# Redesigning an antibody against ZapA, substitution by substitution

ZapA is a bacterial cell division protein that associates with FtsZ.

Target sequence: MAEETQVVKVSIFGSEYPIRAGLSDEDYIREVAAFVDARMHEIQGAMKPSSTLKVAILAALNIADELLSTQVDRERLLSSHHEKITSLSDRLDDLLSQS

Starting antibody Fv: VH: DVQLQESGPSLVKPSQTLSLTCSVTGDSVSYGRWSWIRKFPGNRLEYMGYVQLLDITFYNPSLKSRISITRDTSKNQYYLDLNSVTTEDTATYYCANGYRGYWGQGTLVTVSA VL: DIVLTQSPATLSVTPGNSVSLSCRASQSVIFFLHWYQQKSHESPRLLIKYASTRASGIPSRFRGRGRGTRFRLSINSVETEDFGMYFCQQDLYAPYTFGGGTKLEIK

Structure prediction before any mutation:
């Protein structure tokens, strides 16, 4: 049987993004989106960057700094979520290339 | 290993500015999220705010016009300034890096006339 | 602001018995929920991070579980050194917030 997929619509910083995912991945994808959204709103409140792109870049730096500054959390994140993170990145790239 | 130590006055008068220093050894304040947290009488904890990479700061909205958190990377220190204090600001103040589980010993600051 | 409601406020236990502490969030924090212990005259000590991961040096008798809005900290075979205050804390949505605490005391 082929793996079934679905489109999960997530809201990140006021915009919706359809993401194709396996049926068991919906909760994880929504959690990742909620985390990114929360960090983008935090940056907007703290710094009020002039564009959404700048908010996204600063949020990514913020998230990466959190990840890389804690060795234990880095190891846990990389080992427990590696496959899911890779799959989400591939699906997002597909979505962005269609625009 | 990493140590955080608060320093500053233990007594501040109403309407003045409360200024505290956190001295950090064993890690750099240039990276990670460096926070101030306070514990009121009665065991209520309040997250006050943080400073992070590129001087990204966030302040609890309950404090937003009164609080400033800054750092000096050459001294490996970061600071809390809380303006216009009242007796309701009496608390034990902690500096912390919560992601790494590091907290200072805490310093009791009493605001009274 | 995310409200974290801890229950019970006080928990009396005889050493050797097991207990479970509750933390409920007013909206989902996913697994961005952490547990701290604070003994008298000490700073908070991180016990559990991200709902279920024990911090370095924390004995295996401490276990965290939960996701979303409902979280529990279990302490199996409570030891006399475990008495004190326990706080949950969320750091998904700013401003980050703490629960009101559970006091664990000797019965």
């Amino acid at each position: 049987m082929a793996e079934e997929t679905q489109v999960v619509k997530v809201s990140i910083f006021g915009s919706e993004y359809p993401i194709r995912a396996g049926l068991s991945d919906e909760d994880y994808i929504r959690e990742v989106a909620a985390f990114v959204d929360a960090r983008m709103h935090e940056i907007q409140g703290a710094m009020k960057p002039s564009s959404t792109l700048k908010v996204a870049i600063l949020a990514a730096l913020n998230i990466a700094d959190e990840l890389l500054s804690t060795q234990v959390d880095r190891e846990r994140l990389l080992s427990s979520h590696h496959e899911k993170i890779t799959s989400l990145s591939d699906r997002l790239d597909d979505l962005l290339s269609q625009s | 290993d990493v140590q955080l130590q608060e320093s500053g006055p233990s007594l501040v008068k109403p309407s003045q500015t409360l200024s505290l220093t956190c001295s950090v050894t064993g890690d750099s304040v240039s990276y990670g999220r460096w926070s101030w947290i306070r514990k009121f009488p009665g065991n209520r904890l309040e997250y006050m705010g943080y400073v992070q990479l590129l001087d990204i700061t966030f302040y609890n909205p309950s404090l937003k016009s009164r609080i400033s958190i800054t750092r000096d990377t050459s001294k490996n220190q970061y600071y809390l300034d809380l303006n216009s204090v009242t007796t309701e600001d009496t608390a034990t103040y902690y500096c912390a890096n919560g992601y790494r589980g590091y907290w200072g010993q805490g310093t009791l600051v009493t605001v009274s006339a | 602001d995310i409200v974290l409601t801890q229950s019970p406020a006080t928990l009396s236990v005889t050493p050797g018995n097991s207990v479970s502490l509750s933390c409920r969030a007013s909206q989902s924090v996913i697994f961005f929920l952490h547990w701290y212990q604070q003994k008298s005259h000490e700073s908070p000590r991180l016990l559990i991070k991200y709902a279920s991961t024990r911090a370095s040096g924390i004995p295996s008798r401490f276990r965290g579980r939960g996701r979303g809005t409902r979280f529990r900290l279990s302490i199996n075979s409570v030891e006399t050194e475990d008495f004190g205050m326990y706080f949950c804390q969320q750091d998904l949505y700013a401003p980050y917030t703490f629960g009101g605490g559970t006091k664990l005391e000797i019965k």

The site is a largely helical surface, mixing acidic side chains such as Glu31, Glu42, Asp65 and Glu66 with nonpolar ones such as Phe35 and Ala38. Antibody residues are labelled VH or VL and numbered sequentially along each chain; all others belong to ZapA.

Every structure and binding effect here comes from computation, not experiment. Each variant is built on, and compared with, the best so far: the working design.

## VH D55G

VH Asp55, in CDR-H2, has no steady contact with ZapA. The substitution is predicted to be beneficial and enters the working design. Glycine makes no steady contact either, and VH Arg33 loses its salt bridge to Glu42, so contacts do not explain the gain. Shedding negative charge near an acidic surface, or freeing the loop, may help.

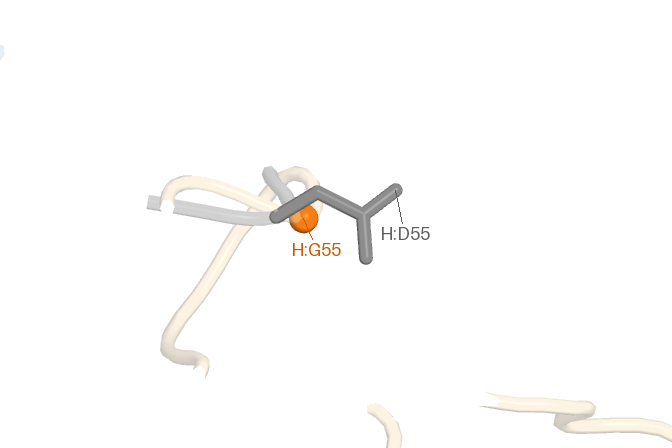
VH D55G, with no ZapA residue near enough to draw; close-ups show old side chains in gray, new ones in orange and ZapA in blue. Throughout, dashed lines are the polar contacts of just the one model drawn; a bond that most other predictions lack is treated as absent in the text.

## VH L53F

VH Leu53 rests against Leu61 and Asp65. Phenylalanine is predicted to be neutral and is not kept. The ring additionally reaches Asn62 and Ile85, but VH Ile56 leaves Ile43, perhaps offsetting the extra packing.

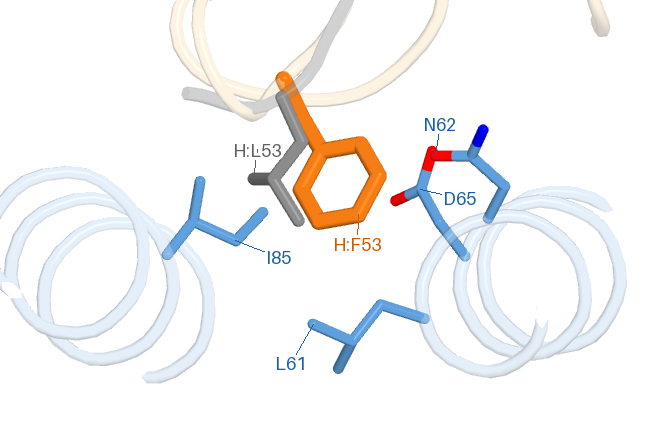
VH L53F with Leu61, Asn62, Asp65 and Ile85, the old binder superimposed on the new pose.

## VH L53Q + VL F32I + VL Y93L

VH Leu53 contacts Leu61 and Asp65, VL Phe32 meets Phe35, and VL Tyr93 covers Ala38. This variant scores below the working design and is dropped. The glutamine hydrogen-bonds to Asn62 and the Leu61 backbone, while both VL replacements keep their partners. Smaller, nonaromatic side chains may cover those partners less well, though no single substitution can be blamed.

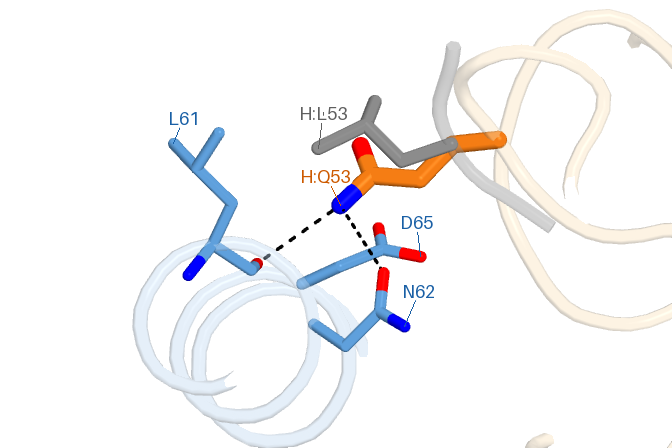
VH L53Q beside Leu61, Asn62 and Asp65.

## VH R33Y + VL Y96H

VH Arg33 lies near the similarly charged Arg39, and VL Tyr96 hydrogen-bonds to Glu42. The calculation disfavors the pair, so it is discarded. The new tyrosine finds no steady partner, and the shorter histidine only grazes Glu42. Losing that hydrogen bond, or a positive charge near acidic residues, may outweigh any relief from repulsion.

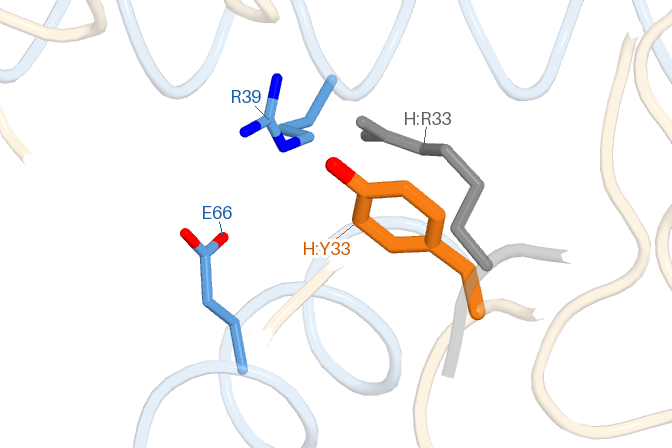
VH R33Y with Arg39 and Glu66.

## VL I30A

VL Ile30 leans on Glu31. Alanine scores about the same, leaving the working design unchanged. It still touches Glu31, as VL Phe31 now does too, suggesting that isoleucine's bulk is dispensable.

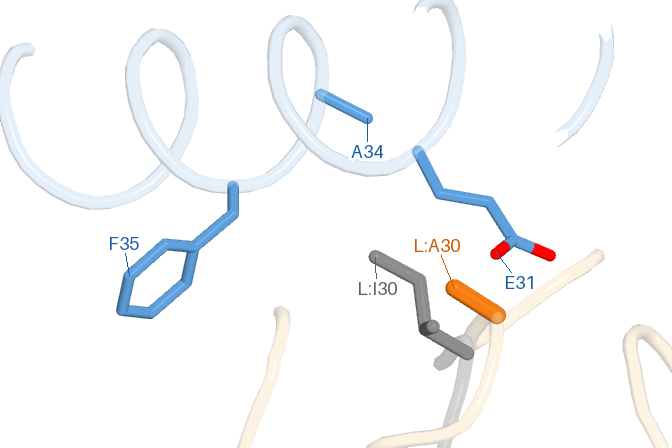
VL I30A near Glu31, Ala34 and Phe35.

## VL Y50E + VL L92K + VL Y93I

VL Tyr50 hydrogen-bonds to Glu66. VL Leu92 nestles against Phe35 and Ala38, its backbone bonded to Arg39, and VL Tyr93 also touches Ala38. The variant is predicted to bind much more weakly and is set aside.

The glutamate and isoleucine have no steady contacts, the lysine just brushes Ala38, and both VL Asp91 and VL position 92 lose their backbone bonds to Arg39. An acid near Glu66 and a charge on a nonpolar patch are both plausible causes.

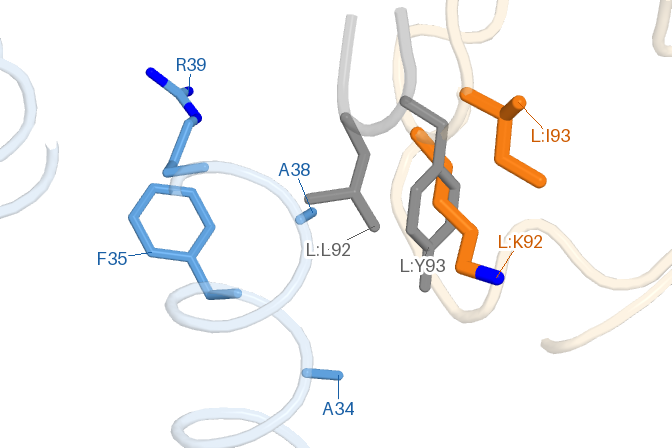
VL L92K + VL Y93I with Ala34, Phe35, Ala38 and Arg39.

## VH Q52G + VL L92M

VH Gln52 only skims Glu42 and Asn62 at this stage, while VL Leu92 contacts Phe35, Ala38 and Arg39. The predicted effect is neutral, and neither substitution is retained. Glycine makes no steady contact, but probably had little to lose. Methionine, flexible and nonpolar, lies against Ala34 and Phe35 and preserves the backbone bond to Arg39.

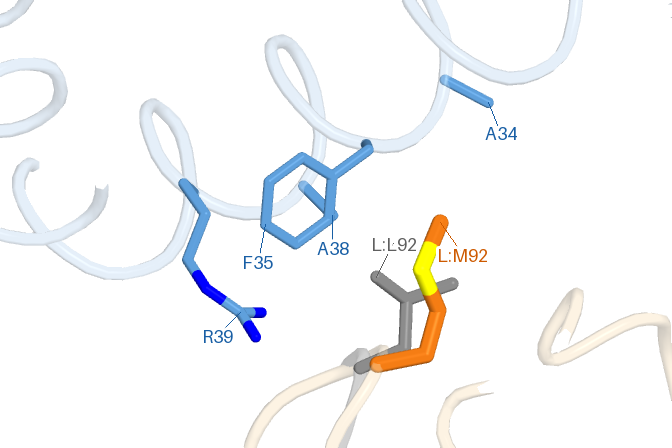
VL L92M with Ala34, Phe35, Ala38 and Arg39.

## VH Y31S + VH G32R + VH L53F

VH Tyr31 grazes Asp65, the backbone of VH Gly32 hydrogen-bonds to it, and VH Leu53 contacts it and Leu61. The calculation favors this combination, which becomes the working design.

Serine has no steady partner, arginine lightly touches Asp65 and Ser69, and phenylalanine keeps leucine's contacts. Salt bridges form from VH Arg33 to Glu42 and from VL Lys49 to Asp73. Added positive charge may suit this acidic region. Since VH L53F alone was neutral, the gain probably involves the other substitutions.

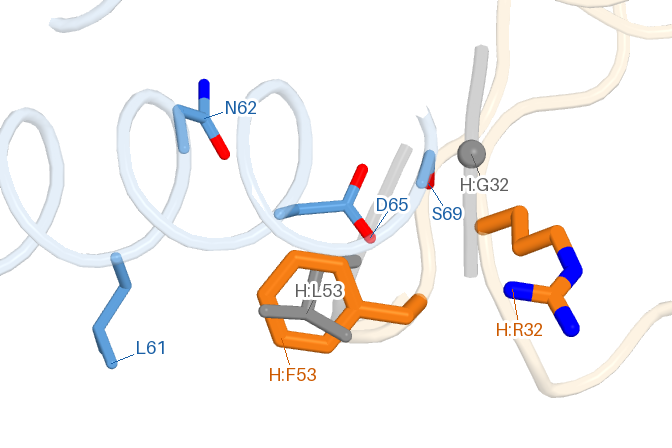
VH L53F + VH G32R with Leu61, Asn62, Asp65 and Ser69.

## VH Q52S + VL L92D

VH Gln52 now hydrogen-bonds to Asn62, and VL Leu92 still sits on Phe35 and Ala38. The pair is predicted to be strongly deleterious and is not adopted. No reliable pose emerges, so new contacts cannot be read. Burying aspartate on a nonpolar patch could be costly, and serine may fall short of Asn62.

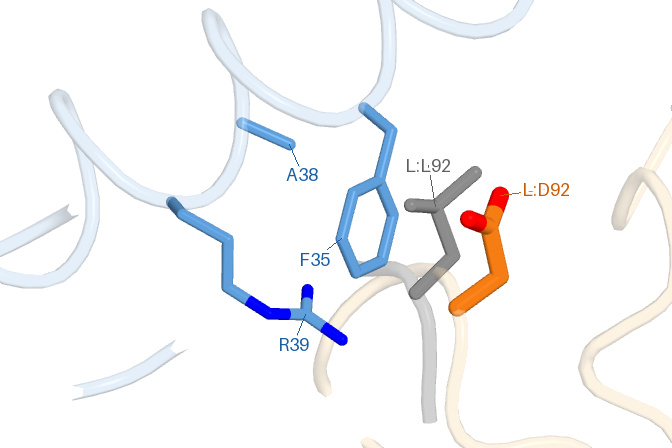
VL L92D with Phe35, Ala38 and Arg39.

## VL L92V + VL A94K

VL Leu92 covers Phe35 and Ala38, while VL Ala94 makes glancing contact with Glu42. This variant scores far below the working design and is dropped. Its placement on ZapA is too uncertain to interpret. Valine may be too short for the patch, or lysine too large for alanine's space, despite the nearby acid.

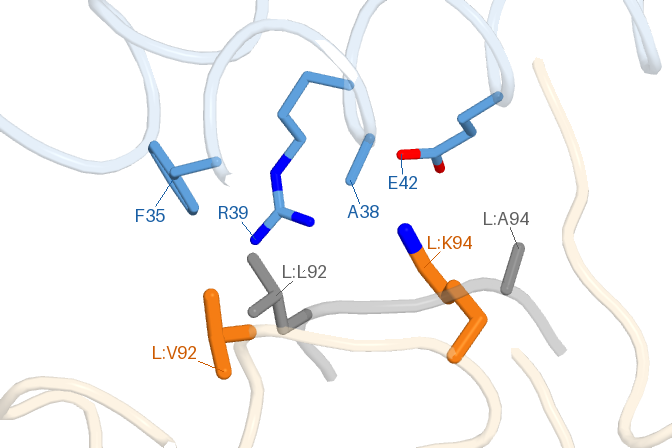
VL L92V + VL A94K with Phe35, Ala38, Arg39 and Glu42.

## VH Q52T + VH F53L + VL L92F

VH Gln52 bonds to Asn62, VH Phe53 contacts Leu61 and Asp65, and VL Leu92 occupies the Phe35 patch. The calculation strongly disfavors the trio, and the working design stands.

Threonine scarcely reaches Asn62, and leucine retains only Asp65. The new VL phenylalanine contacts Ala34, Phe35 and Ala38 and keeps the Arg39 bond. The visible losses point toward VH, although a poorly fitting VL ring cannot be excluded.

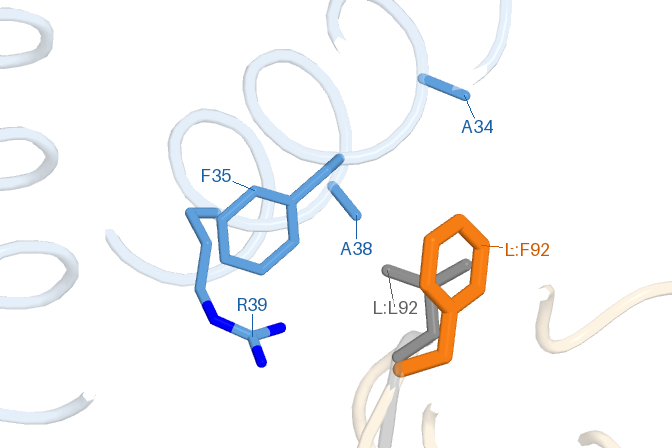
VL L92F with Ala34, Phe35, Ala38 and Arg39.

## VH L54F + VH I56L

VH Leu54 touches Leu61, and VH Ile56 lies against Met47 and Leu58. The variant is predicted to bind more tightly, and both substitutions are carried forward.

The ring spans Leu58, Leu61 and Ser89, while leucine moves to Ala46. VH Phe53 gains Ile85, and hydrogen bonds appear from VH Tyr50 to Asn62 and VH Gln52 to Asp65. Better seating of CDR-H2 on this largely nonpolar surface seems to outweigh losing the VH Arg33 and VL Lys49 salt bridges.

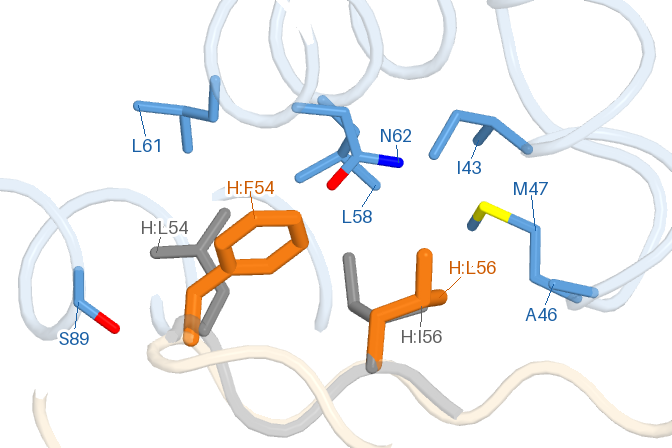
VH L54F + VH I56L with Ala46, Met47, Leu58, Leu61 and Ser89, the old binder superimposed on the new pose.

## VL I30K + VL K49Q

VL Ile30 contacts Glu31, and the framework residue VL Lys49 hydrogen-bonds to the Thr70 backbone. The pair is predicted to be deleterious and is left behind. The new lysine lies along Glu31 and Ala34 without forming a salt bridge. Glutamine loses Thr70, and VH Tyr99 comes away from Ser69 and Thr70, suggesting that this edge of the interface loosens.

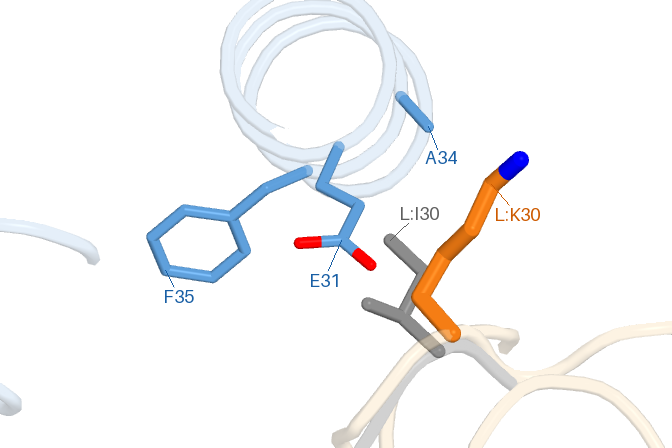
VL I30K near Glu31, Ala34 and Phe35.

## VH S31Y + VH Q52G + VH F53L

VH Ser31 grazes His82, VH Gln52 hydrogen-bonds to Asn62 and Asp65, and VH Phe53 presses on Asp65 and Ile85. Predicted binding is much weaker, so the variant is discarded.

The pose shifts: tyrosine and glycine lack steady contacts, leucine touches only Leu61, and VH Phe54 loses Leu58. VH Q52G was tolerated earlier alongside VL L92M, but the glutamine is now more engaged and may be costlier to remove.

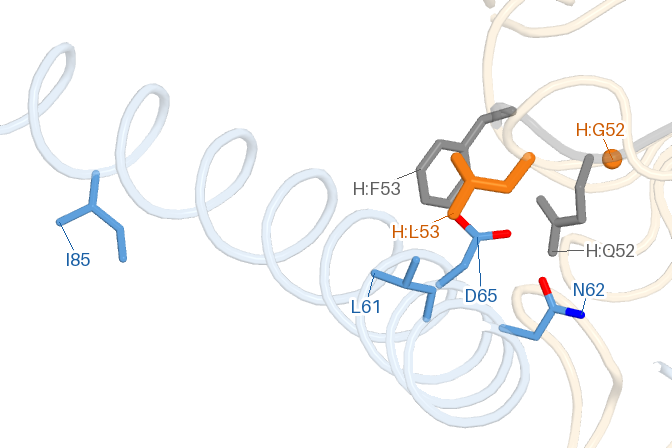
VH F53L + VH Q52G with Leu61, Asn62, Asp65 and Ile85.

## VH F58Q

VH Phe58 rests on Ala46. Glutamine scores below the working design and is not kept. It touches Glu42 as well as Ala46, but VH Tyr50 loses its bond to Asn62 and VH Tyr99 leaves Thr70. The ring may cover Ala46 better and help steady the pose.

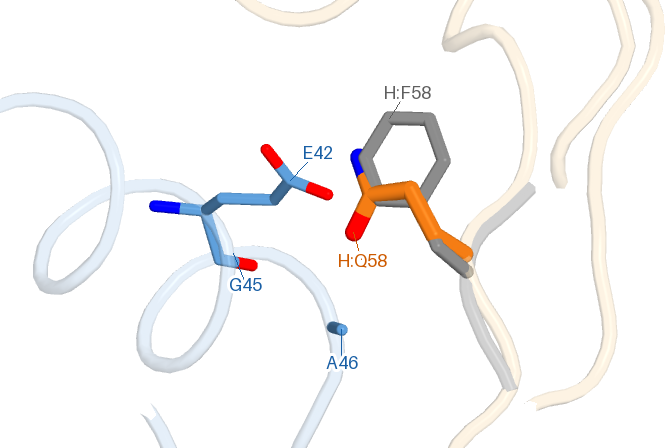
VH F58Q with Glu42, Gly45 and Ala46.

## The resulting design

The best design carries VH Y31S + G32R + L53F + L54F + D55G + I56L, with VL unchanged. It scores far above the start, and its interface is confidently modelled.

Final sequence: VH: DVQLQESGPSLVKPSQTLSLTCSVTGDSVSSRRWSWIRKFPGNRLEYMGYVQFFGLTFYNPSLKSRISITRDTSKNQYYLDLNSVTTEDTATYYCANGYRGYWGQGTLVTVSA VL: DIVLTQSPATLSVTPGNSVSLSCRASQSVIFFLHWYQQKSHESPRLLIKYASTRASGIPSRFRGRGRGTRFRLSINSVETEDFGMYFCQQDLYAPYTFGGGTKLEIK

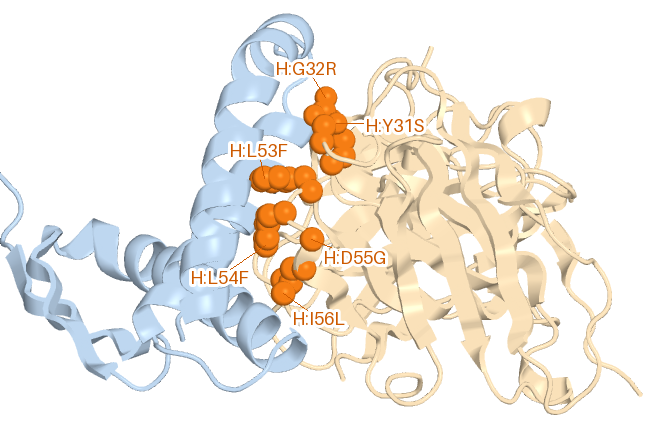
The final complex, with ZapA in pale blue, the antibody in pale orange and side chains that differ from the start as orange spheres.

## What ZapA wants from a binder

The predictions favor a CDR-H2 rich in large nonpolar side chains: VH Phe53 toward Ile85, VH Phe54 on Leu58 and Leu61, and VH Leu56 and VH Phe58 on Ala46. Beside them, glycine is preferred to aspartate at VH 55.

The polar residues appear to want hydrogen-bonding partners with enough reach: VH Gln52 for Asn62 and Asp65, VH Tyr50 and VL Tyr96 for Glu42, VL Tyr50 for Glu66, and VL Lys49 for the Thr70 backbone. VH Tyr99 covers Glu66, Ser69 and Thr70, while VH Arg100 and VL Arg67 pair with Glu75 and Glu31.

Around Phe35 and Ala38, the calculation favors keeping VL Phe32 and VL Tyr93, with leucine or methionine at VL 92 and the backbone bonds to Arg39 intact. VL 30 tolerates alanine.

The predictions argue against charge at VL 92, an acid facing Glu66, and shortening VH Gln52 once it is engaged. These warnings come from combined substitutions, so each remains an inference.